Nanobody side-chain swaps at a site on a bacterial FAA hydrolase family protein

The site on this bacterial FAA hydrolase family protein poses a problem of mixed chemistry. Acidic and basic side chains lie beside small nonpolar residues and exposed backbone, so a binder must pair charges and satisfy hydrogen-bonding groups while fitting closely. All structures and binding outcomes here are computational estimates, and none has been measured.

Target sequence: MTLDELSKILTKAPFPALSGNVYCVGRNYTDHVKELKNELPKEPVIFLKAPSALRTMESSPIACADESFHHEIELVLLIGTHIAMGQKADESAIQGITLGLDLTRRDVQNELKAKGLPWTLAKSFAGSGVLHPFVAFPRGKTLDFKLFVNNDLRQTGTSSDMIFDFGFILNFLLKYQDLQPGDIIYTGTPAGVAGFRQGDEFHFESKALGIDARGRL

Starting nanobody sequence: QVQLQESGGGLVQPGGSLRLSCAASGSTHGIERMGWYRQDPGKGRELVALIRSGGSTEYAGSVKGRFTISRDNAKNTVYLEMSSLKPEDTAVYYCNAKRTYGDGDDAEFWGQGTQVTVSS

Predicted structure:
């Protein structure tokens, strides 16, 4: 799908069209620290997805997916305004939000990590960025969400468990570049990532966002 | 935290059968895989069988065709059906579970082990 075709589905008025910038945050949930007994990270891990990685929920995103591919449910922000590098931002910069999947080639990621290499081929490939249509950003609310695969609860999360909140993430990115209307940000995934196969049904659920939707992997 | 409780070990004659059980409790959602390892005294633990959340399984070559791993999702329990048991299957059997995070790190949980002895 072209970026324009994706925008028509994902960003209805008054949301801006997708810019093509897709920022992603790793290691952003407290359960990671608690269960691994690691020190809190001082900074978020940032990576990108190409816009050609993006898919809607209307079709299977990856041909011939097997259990080496993992699901990762994430809250995804839509930036509504231009913010120049070095300026301060808060949640008023966020016009929309949704649920998405940061689909990951876990076996490839593990190989790249072992070699100290960038995660690009594990994280940014055709179909790796699944998105529900954006909804209005609900101000002042804790955002709970769930992912089911074939009716099994695989992941559950809450925005209050994020190590780096939305404002922190925005201001961290603004150290290095502007934010543009139509930029999107995957904000990390809670515990419970696991394998899936092509044709598995997934179910996004968030009462705070008014999302209750199903798709195919 | 995940707690694992094994049961079903014991003494059995060569050619006999046993069924091991491992019940998971605590925060059991999102366990990527569960399985069984075994250990002889003075040796490292070796994989016997595992089952992933999607249902795929893996077996050690020495037990393939004789052992079957399965999972009851409603009870958060995995089973190891052991048949045609041999003296070399004698070991402490440990239940293992892994929860995977988005950066590929695993949290790993072990049971306390259950003894299986195959002897006449």
């Amino acid at each position: 799908m072209t970026l324009d075709e994706l925008s028509k589905i994902l960003t209805k008025a008054p949301f801006p069209a997708l810019s093509g910038n897709v920022y992603c945050v790793g290691r952003n949930y407290t359960d990671h620290v608690k269960e691994l007994k690691n020190e809190l990270p001082k900074e978020p891990v940032i990576f990108l997805k190409a816009p050609s990685a993006l898919r809607t929920m209307e079709s299977s995103p990856i041909a011939c997916a097997d259990e080496s591919f993992h699901h990762e449910i994430e809250l995804v922000l839509l930036i509504g305004t231009h913010i120049a590098m070095g300026q301060k931002a808060d949640e008023s910069a966020i016009q929309g939000i949704t649920l998405g999947l940061d689909l990951t080639r876990r076996d490839v990621q593990n190989e790249l990590k072992a070699k100290g290499l960038p995660w690009t081929l594990a994280k940014s490939f055709a179909g790796s960025g699944v998105l529900h249509p954006f909804v209005a950003f609900p101000r002042g609310k804790t955002l709970d969400f769930k992912l089911f695969v074939n009716n099994d609860l695989r992941q559950t999360g809450t925005s209050s468990d994020m190590i780096f909140d939305f404002g922190f993430i925005l201001n961290f990115l603004l150290k290095y570049q502007d934010l543009q209307p139509g930029d999107i940000i995957y904000t990390g995934t809670p515990a419970g990532v696991a394998g899936f196969r092509q044709g598995d049904e997934f179910h996004f659920e968030s009462k705070a966002l008014g999302i209750d939707a199903r798709g195919r992997l | 935290q995940v707690q694992l409780q094994e049961s079903g070990g014991g003494l059995v004659q060569p050619g006999g059968s046993l069924r091991l059980s491992c019940a998971a409790s605590g925060s059991t959602h999102g366990i990527e895989r569960m399985g069984w390892y075994r250990q002889d005294p003075g040796k490292g633990r070796e994989l016997v069988a595992l089952i992933r959340s999607g249902g795929s399984t893996e077996y050690a070559g020495s037990v393939k065709g004789r052992f079957t791993i399965s999972r009851d999702n409603a009870k958060n329990t995995v089973y190891l059906e052991m048949s045609s048991l041999k003296p070399e299957d004698t070991a402490v059997y440990y239940c293992n579970a892994k929860r995977t995070y988005g950066d590929g790190d695993d949290a790993e949980f072990w049971g306390q082990g259950t003894q299986v002895t195959v002897s006449s």

Numbering runs sequentially along each chain, not by an antibody scheme. Swaps always refer to the binder. Each variant is made from, and compared with, the parent sequence, meaning the best design so far.

(1) G30S/T100D alters a CDR1 glycine that grazes target R154 and G192, and a CDR3 threonine that packs on target V193 and pairs with its backbone. Predicted binding is greatly reduced. No reliable pose emerges, although a charge beside nonpolar V193 is plausibly costly.

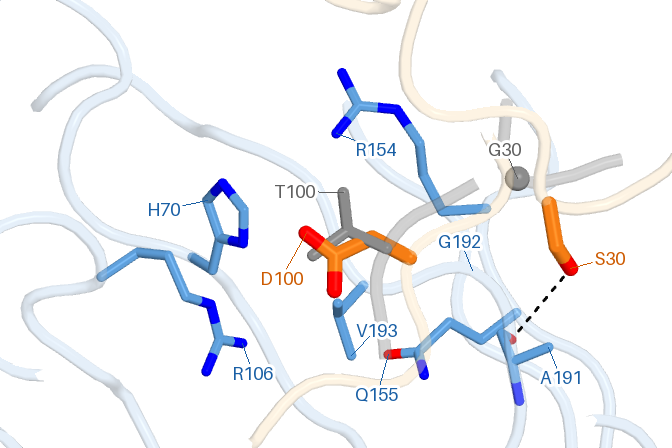
G30S/T100D near target R154, G192 and V193, with old side chains gray, new ones orange and target residues blue. Dashes in these pictures mark polar contacts in a single prediction; the text goes by what most predictions agree on, which may be fewer bonds.

(2) R52F/Y101I replaces a CDR2 arginine lying marginally against target E67, and a CDR3 tyrosine that packs on target D31, H32, E35, L36 and A191, hydrogen-bonding to E35 and the D31 backbone. The variant ranks far lower. Its placement is uncertain, but branched isoleucine may be a poor substitute for a flat ring.

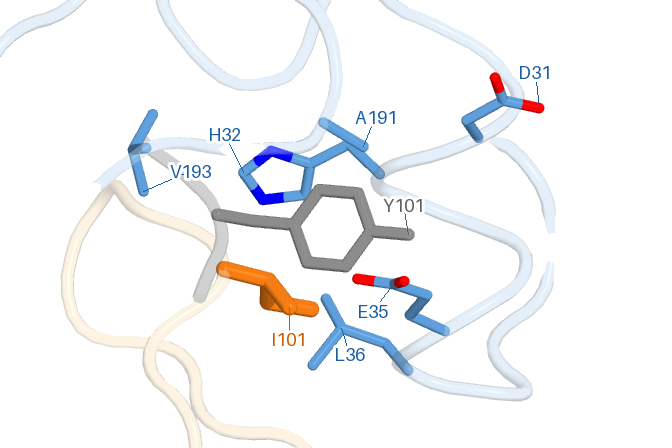
Y101I with target D31, H32, E35, L36 and A191.

(3) A107S/F109N changes two CDR3 residues, the alanine resting on target E35 and the phenylalanine only brushing it. A much weaker binder is expected. The serine makes little contact, the asparagine none that persists, and binder Y101 loses target D31, suggesting that these positions help seat the loop.

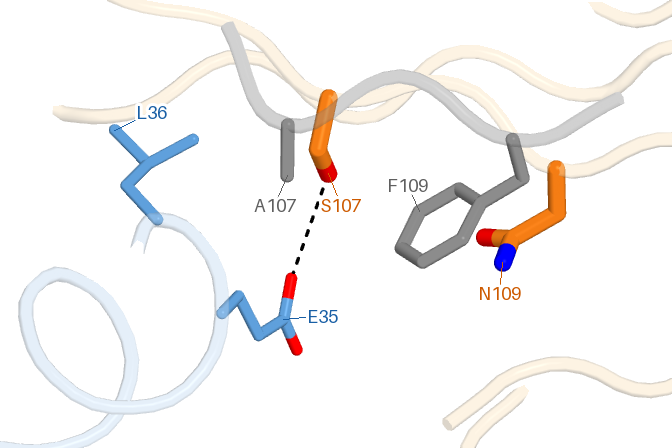
A107S/F109N beside target E35 and L36.

(4) E32I/Y101I/D105I removes the tyrosine ring, a CDR1 glutamate packed on target A194, and a CDR3 aspartate that contacts target L36 and forms a salt bridge with K113. The combination is predicted to be very harmful. The complex cannot be modelled with confidence, so the swaps' separate effects are unknown.

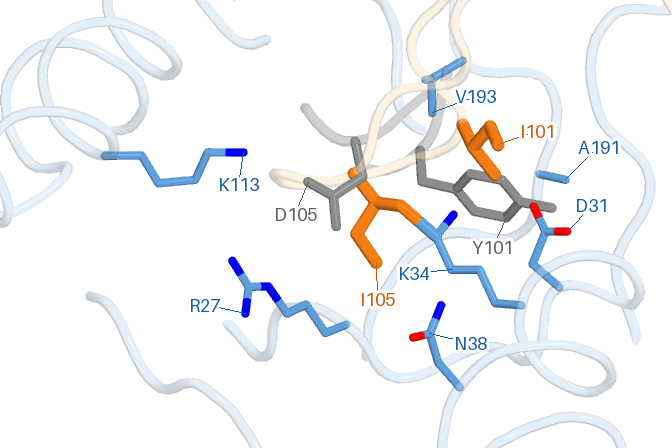
Y101I/D105I with target D31, K34, K113 and A191.

(5) R52Y/D103N changes the arginine near target E67 and a CDR3 aspartate that packs on target R27, H32 and W119, pairing with R27 by charge and H32 by a hydrogen bond. Predicted binding is sharply reduced. The asparagine keeps R27 packing and a backbone bond to target K113 but loses both polar side-chain links. The missing charge probably matters, though R52Y may contribute.

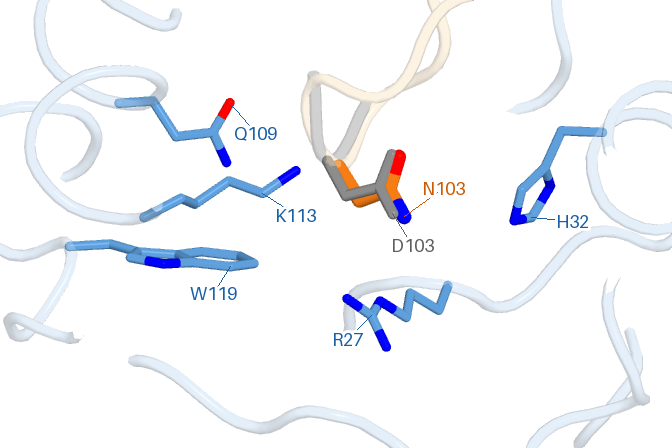
D103N among target R27, H32, K113 and W119.

(6) R52F/Y101F replaces the same arginine and removes the hydroxyl from the tyrosine lying against target D31, H32, E35 and L36. This variant ranks far below the parent sequence. F101 keeps the ring's packing without its hydrogen bonds, while F52 hardly reaches the target. Either swap could be responsible.

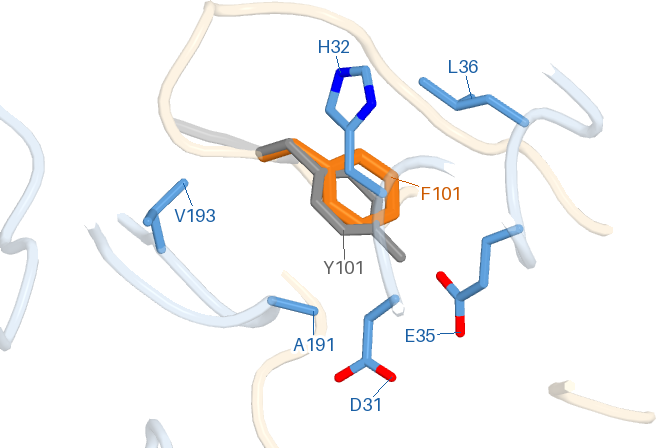
Y101F with target D31, H32, E35 and L36.

(7) H29F/G54R/S56Y enlarges a CDR1 histidine skimming target R154, a CDR2 glycine skimming target E67 and R154, and a CDR2 serine hydrogen-bonded to E67. The swaps are expected to hurt badly. No dependable pose is found; crowding, or an arginine placed near target R154 and R197, could be the cause.

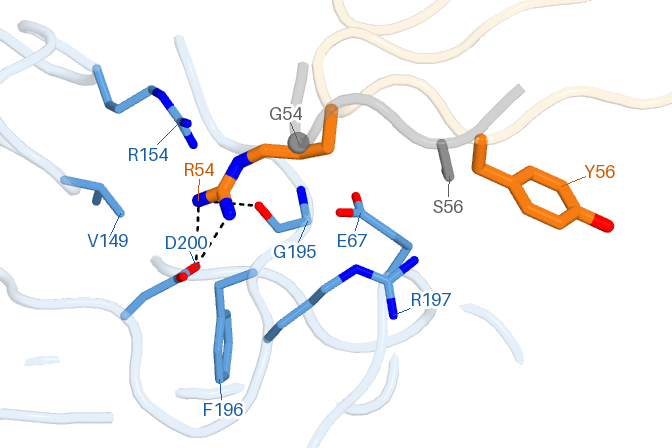
G54R/S56Y near target E67, R154 and R197.

(8) Y101I/D105S replaces the ring lying against the target's D31–L36 stretch and the aspartate paired with target K113. A far weaker binder is predicted. The isoleucine touches target D31, K34 and A191 but misses H32, E35 and L36, and the salt bridge disappears. Binder G102 and D103 also lose hydrogen bonds, suggesting that the whole loop loosens.

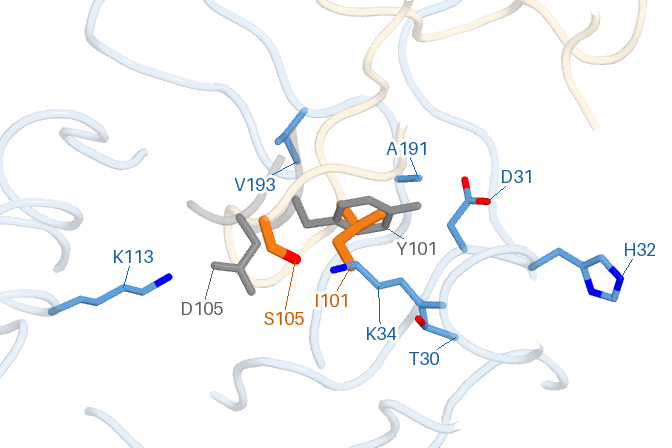
Y101I/D105S with target D31, H32, K34 and K113.

(9) G54Q/Y101S extends the glycine near target E67 and shortens the tyrosine packed on target H32, E35 and their neighbours. Predicted binding is reduced. The glutamine reaches E67, but the serine only grazes target V193, the pose shifts, and binder R99 loses its salt bridge to E35. Serine is probably too small to fill the ring's space.

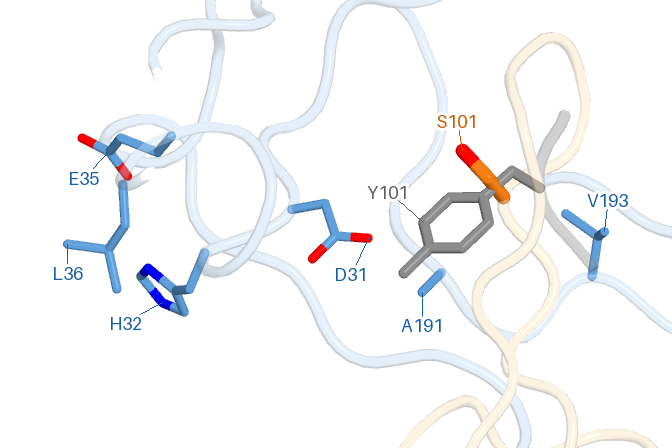
Y101S with target H32, E35, L36 and V193.

(10) G54T/Y101F changes the same glycine, which scarcely meets target E67 and R154, and the tyrosine bonded to target D31 and E35. The variant ranks higher and becomes the parent sequence. T54 hydrogen-bonds to E67, packs on target G195 and F196, and bonds to target R197 through its backbone. F101 retains the ring's packing. The new CDR2 contacts likely drive the gain, and the tyrosine hydroxyl appears dispensable, casting suspicion on R52F in variant 6.

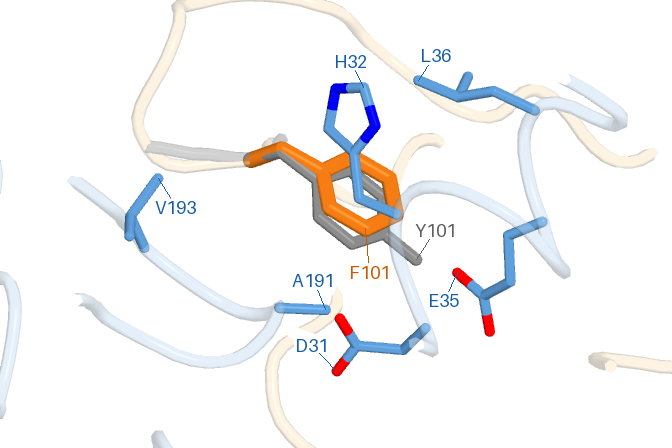
Y101F against target D31, H32, E35, L36 and A191.

(11) S53H/F101Y replaces a CDR2 serine loosely adjoining target R154, A194 and G195, and restores the hydroxyl to the ring packed on target D31 and E35. The pair is predicted to be harmful. H53 packs on R154 and A194 and bonds to the G195 backbone, and Y101 recovers its hydrogen bonds. However, binder T54 loses target G195 and F196, and binder A107 loses E35, which may offset those additions.

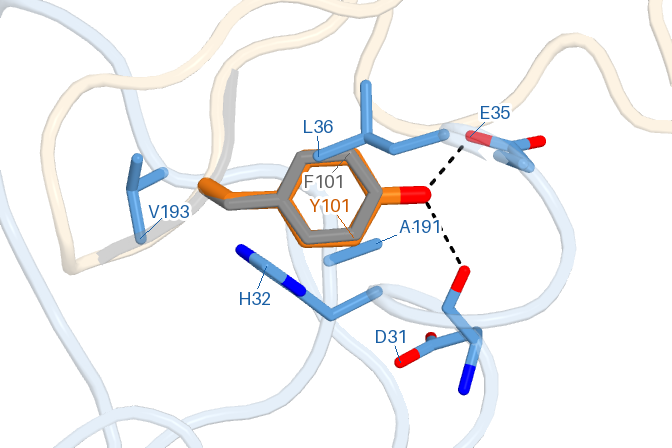
F101Y with target D31, H32, E35 and L36.

(12) H29V/E32D/T100G shrinks three residues: the histidine now packed on target L153 and T156, the glutamate on target A194, and the threonine on target V193. Predicted binding is improved, and all three swaps are carried forward. V29 adds target Q155, D32 keeps A194, and G100 retains backbone bonds to target G192 and V193. Smaller side chains may allow a closer fit, although no single swap can be credited.

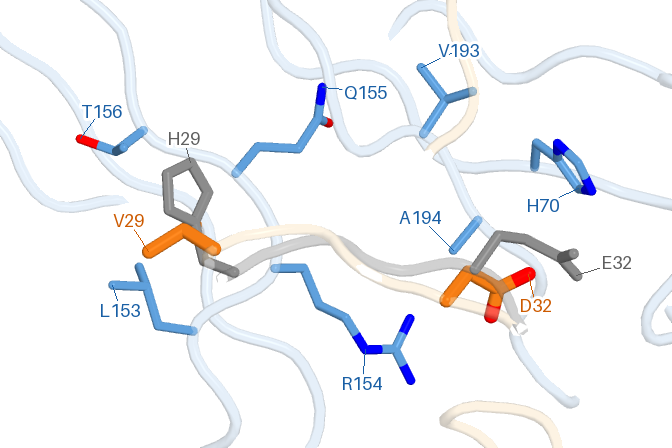
H29V/E32D near target L153, Q155, T156 and A194.

(13) G102H/A107S alters a CDR3 glycine whose backbone bonds to target R106 and Q109, along with the alanine on target E35. The result ranks much lower. H102 packs on target R27 instead, S107 bonds to target D31, and binder R99 loses its salt bridge. A bulky residue at 102 probably displaces the loop, though A107S also appeared in the low-ranking variant 3.

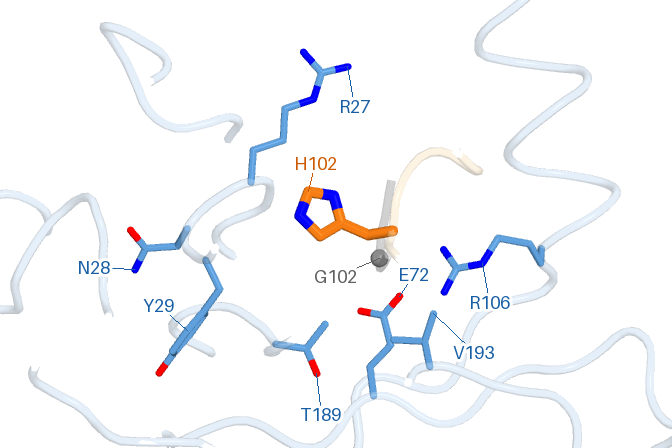
G102H near target R27, E72 and R106.

(14) S53H/F101H changes the serine bordering target R154 and A194, and the phenylalanine packed on target D31, H32, E35, L36 and A191. This variant is expected to be a stronger binder and becomes the parent sequence. H101 keeps that packing and hydrogen-bonds to E35. H53 packs on R154 and bonds to the target G195 backbone, while binder G30 and I31 gain backbone bonds to R154, despite binder R71 now bringing a like charge close. Comparison with variant 11 suggests that histidine suits position 101 better than tyrosine, but the parent sequences differ.

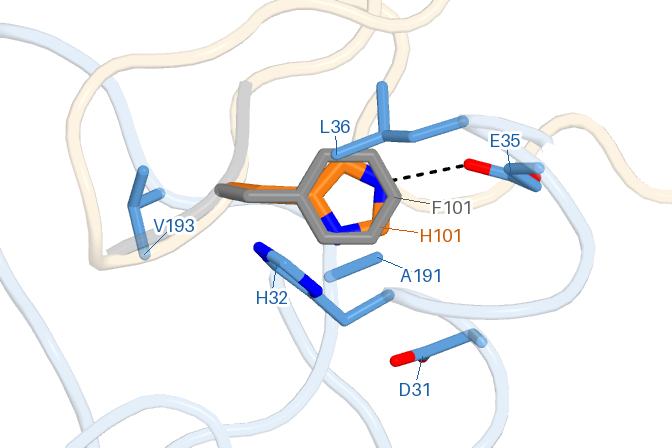
F101H with target D31, H32, E35, L36 and A191.

(15) H53S/T54G reverts the histidine engaging target R154 and G195 and the threonine engaging target E67 and R197. Predicted binding is reduced. Both small residues make only glancing contact, and CDR1 loses its backbone bonds to R154. The two CDR2 side chains therefore seem jointly to secure this side of the interface.

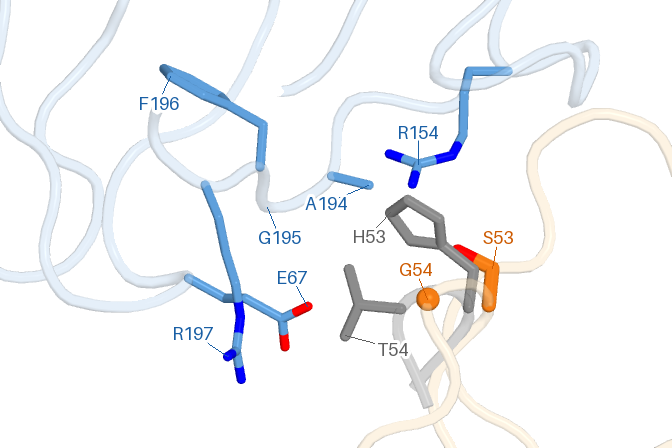
H53S/T54G near target E67, R154, G195 and R197.

(16) D32L/R99Y replaces the aspartate on target A194 and a CDR3 arginine that forms a salt bridge with target E35 and packs on A191 and G192. The swaps are predicted to be highly harmful. No trustworthy pose results, but tyrosine cannot supply the charge that complements E35.

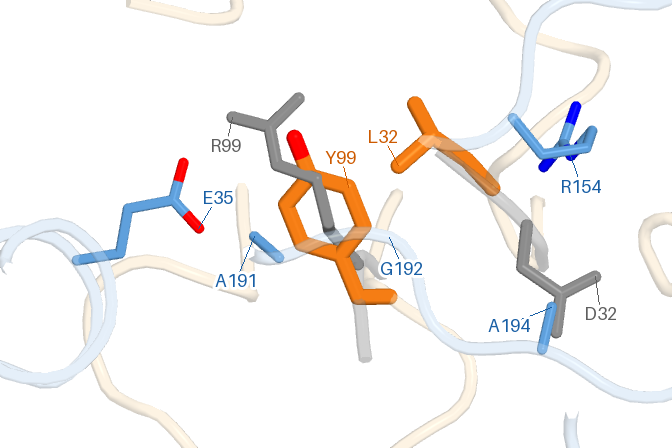
D32L/R99Y laid onto the earlier design's pose, with target E35, A191, G192 and A194.

(17) V29Y/H53W/F109H changes the valine on target L153 and Q155, the histidine on target R154, and the phenylalanine at the edge of target E35. The variant ranks lower. W53 adds target V149 and D152, H109 bonds to E35, and Y29 trades L153 for target T156. Binder G30 and T54 lose backbone bonds to target R154 and R197 respectively, so the larger rings may hold the loops slightly away.

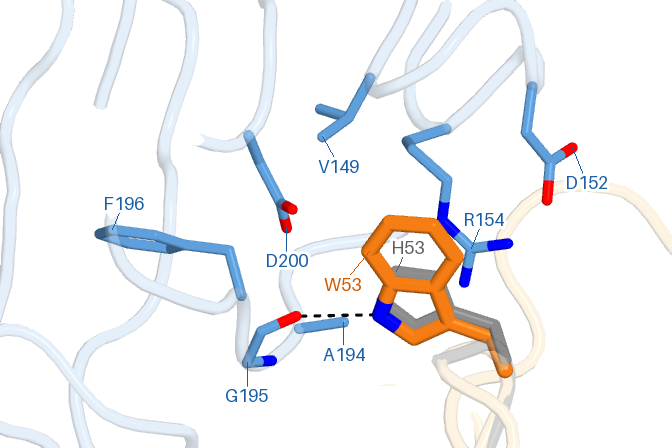
H53W among target V149, D152, R154 and G195.

(18) R52F/G104A/A107I replaces the arginine near target E67, a CDR3 glycine lightly touching target R106, Q109, N110 and K113, and the alanine on target E35. A weaker binder is expected. F52 has no lasting contact, A104 remains peripheral, and I107 packs on target D31 instead. Binder G30 also loses its bond to target R154, hinting that the added bulk repositions the nanobody.

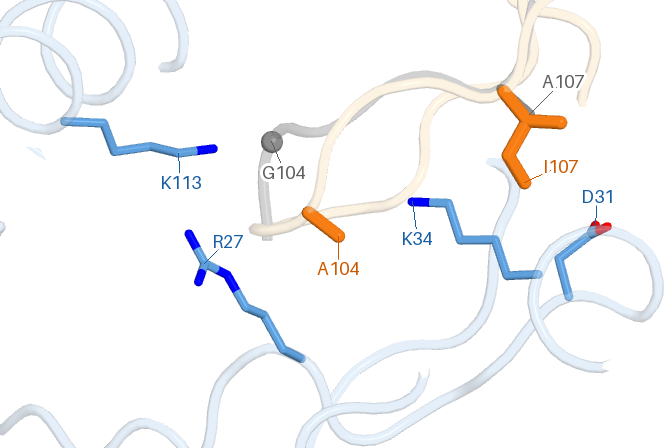
G104A/A107I with target R27, D31, K34 and K113, the old binder laid onto the new pose.

The best design overall is variant 14, which carries H29V/E32D/S53H/G54T/T100G/Y101H. It ranks far above the starting nanobody, and its interface is predicted with confidence.

Final sequence: QVQLQESGGGLVQPGGSLRLSCAASGSTVGIDRMGWYRQDPGKGRELVALIRHTGSTEYAGSVKGRFTISRDNAKNTVYLEMSSLKPEDTAVYYCNAKRGHGDGDDAEFWGQGTQVTVSS

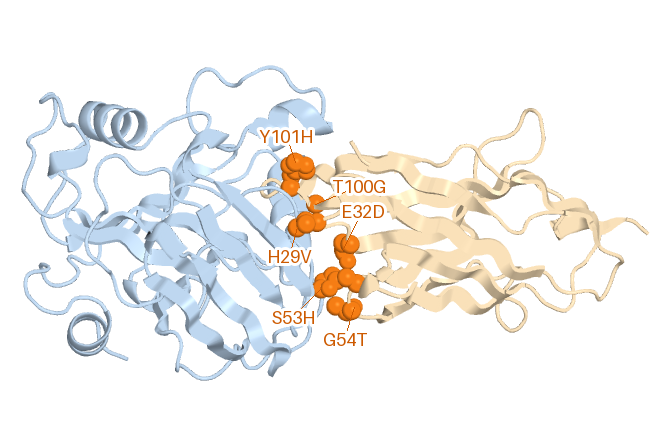
The final complex, with the target pale blue, the binder pale orange and side chains that differ from the start as orange spheres.

The predictions favor a CDR3 that presents a flat ring at 101, histidine in the best design, against target D31, H32, E35, L36 and A191. Around it they favor matched charges: binder R99 for target E35, binder D103 for target R27, and binder D105 for target K113. Glycines at binder positions 100 and 102 suit backbone bonding to target G192, V193 and R106.

In CDR2, they favor modest polar side chains, with H53 against target R154 and G195, and T54 and S56 bonding to target E67 and R197. In CDR1, compact V29 and D32 accompany backbone bonds from G30 and I31 to target R154.

Changes to avoid are a non-aromatic residue at 101, loss of the CDR3 charges, and added bulk at 29 or 102. Every variant replacing binder R52 or A107 also ranks lower, although their sparse contacts do not explain why. Because swaps are always made in combination, these preferences for individual positions remain inferences.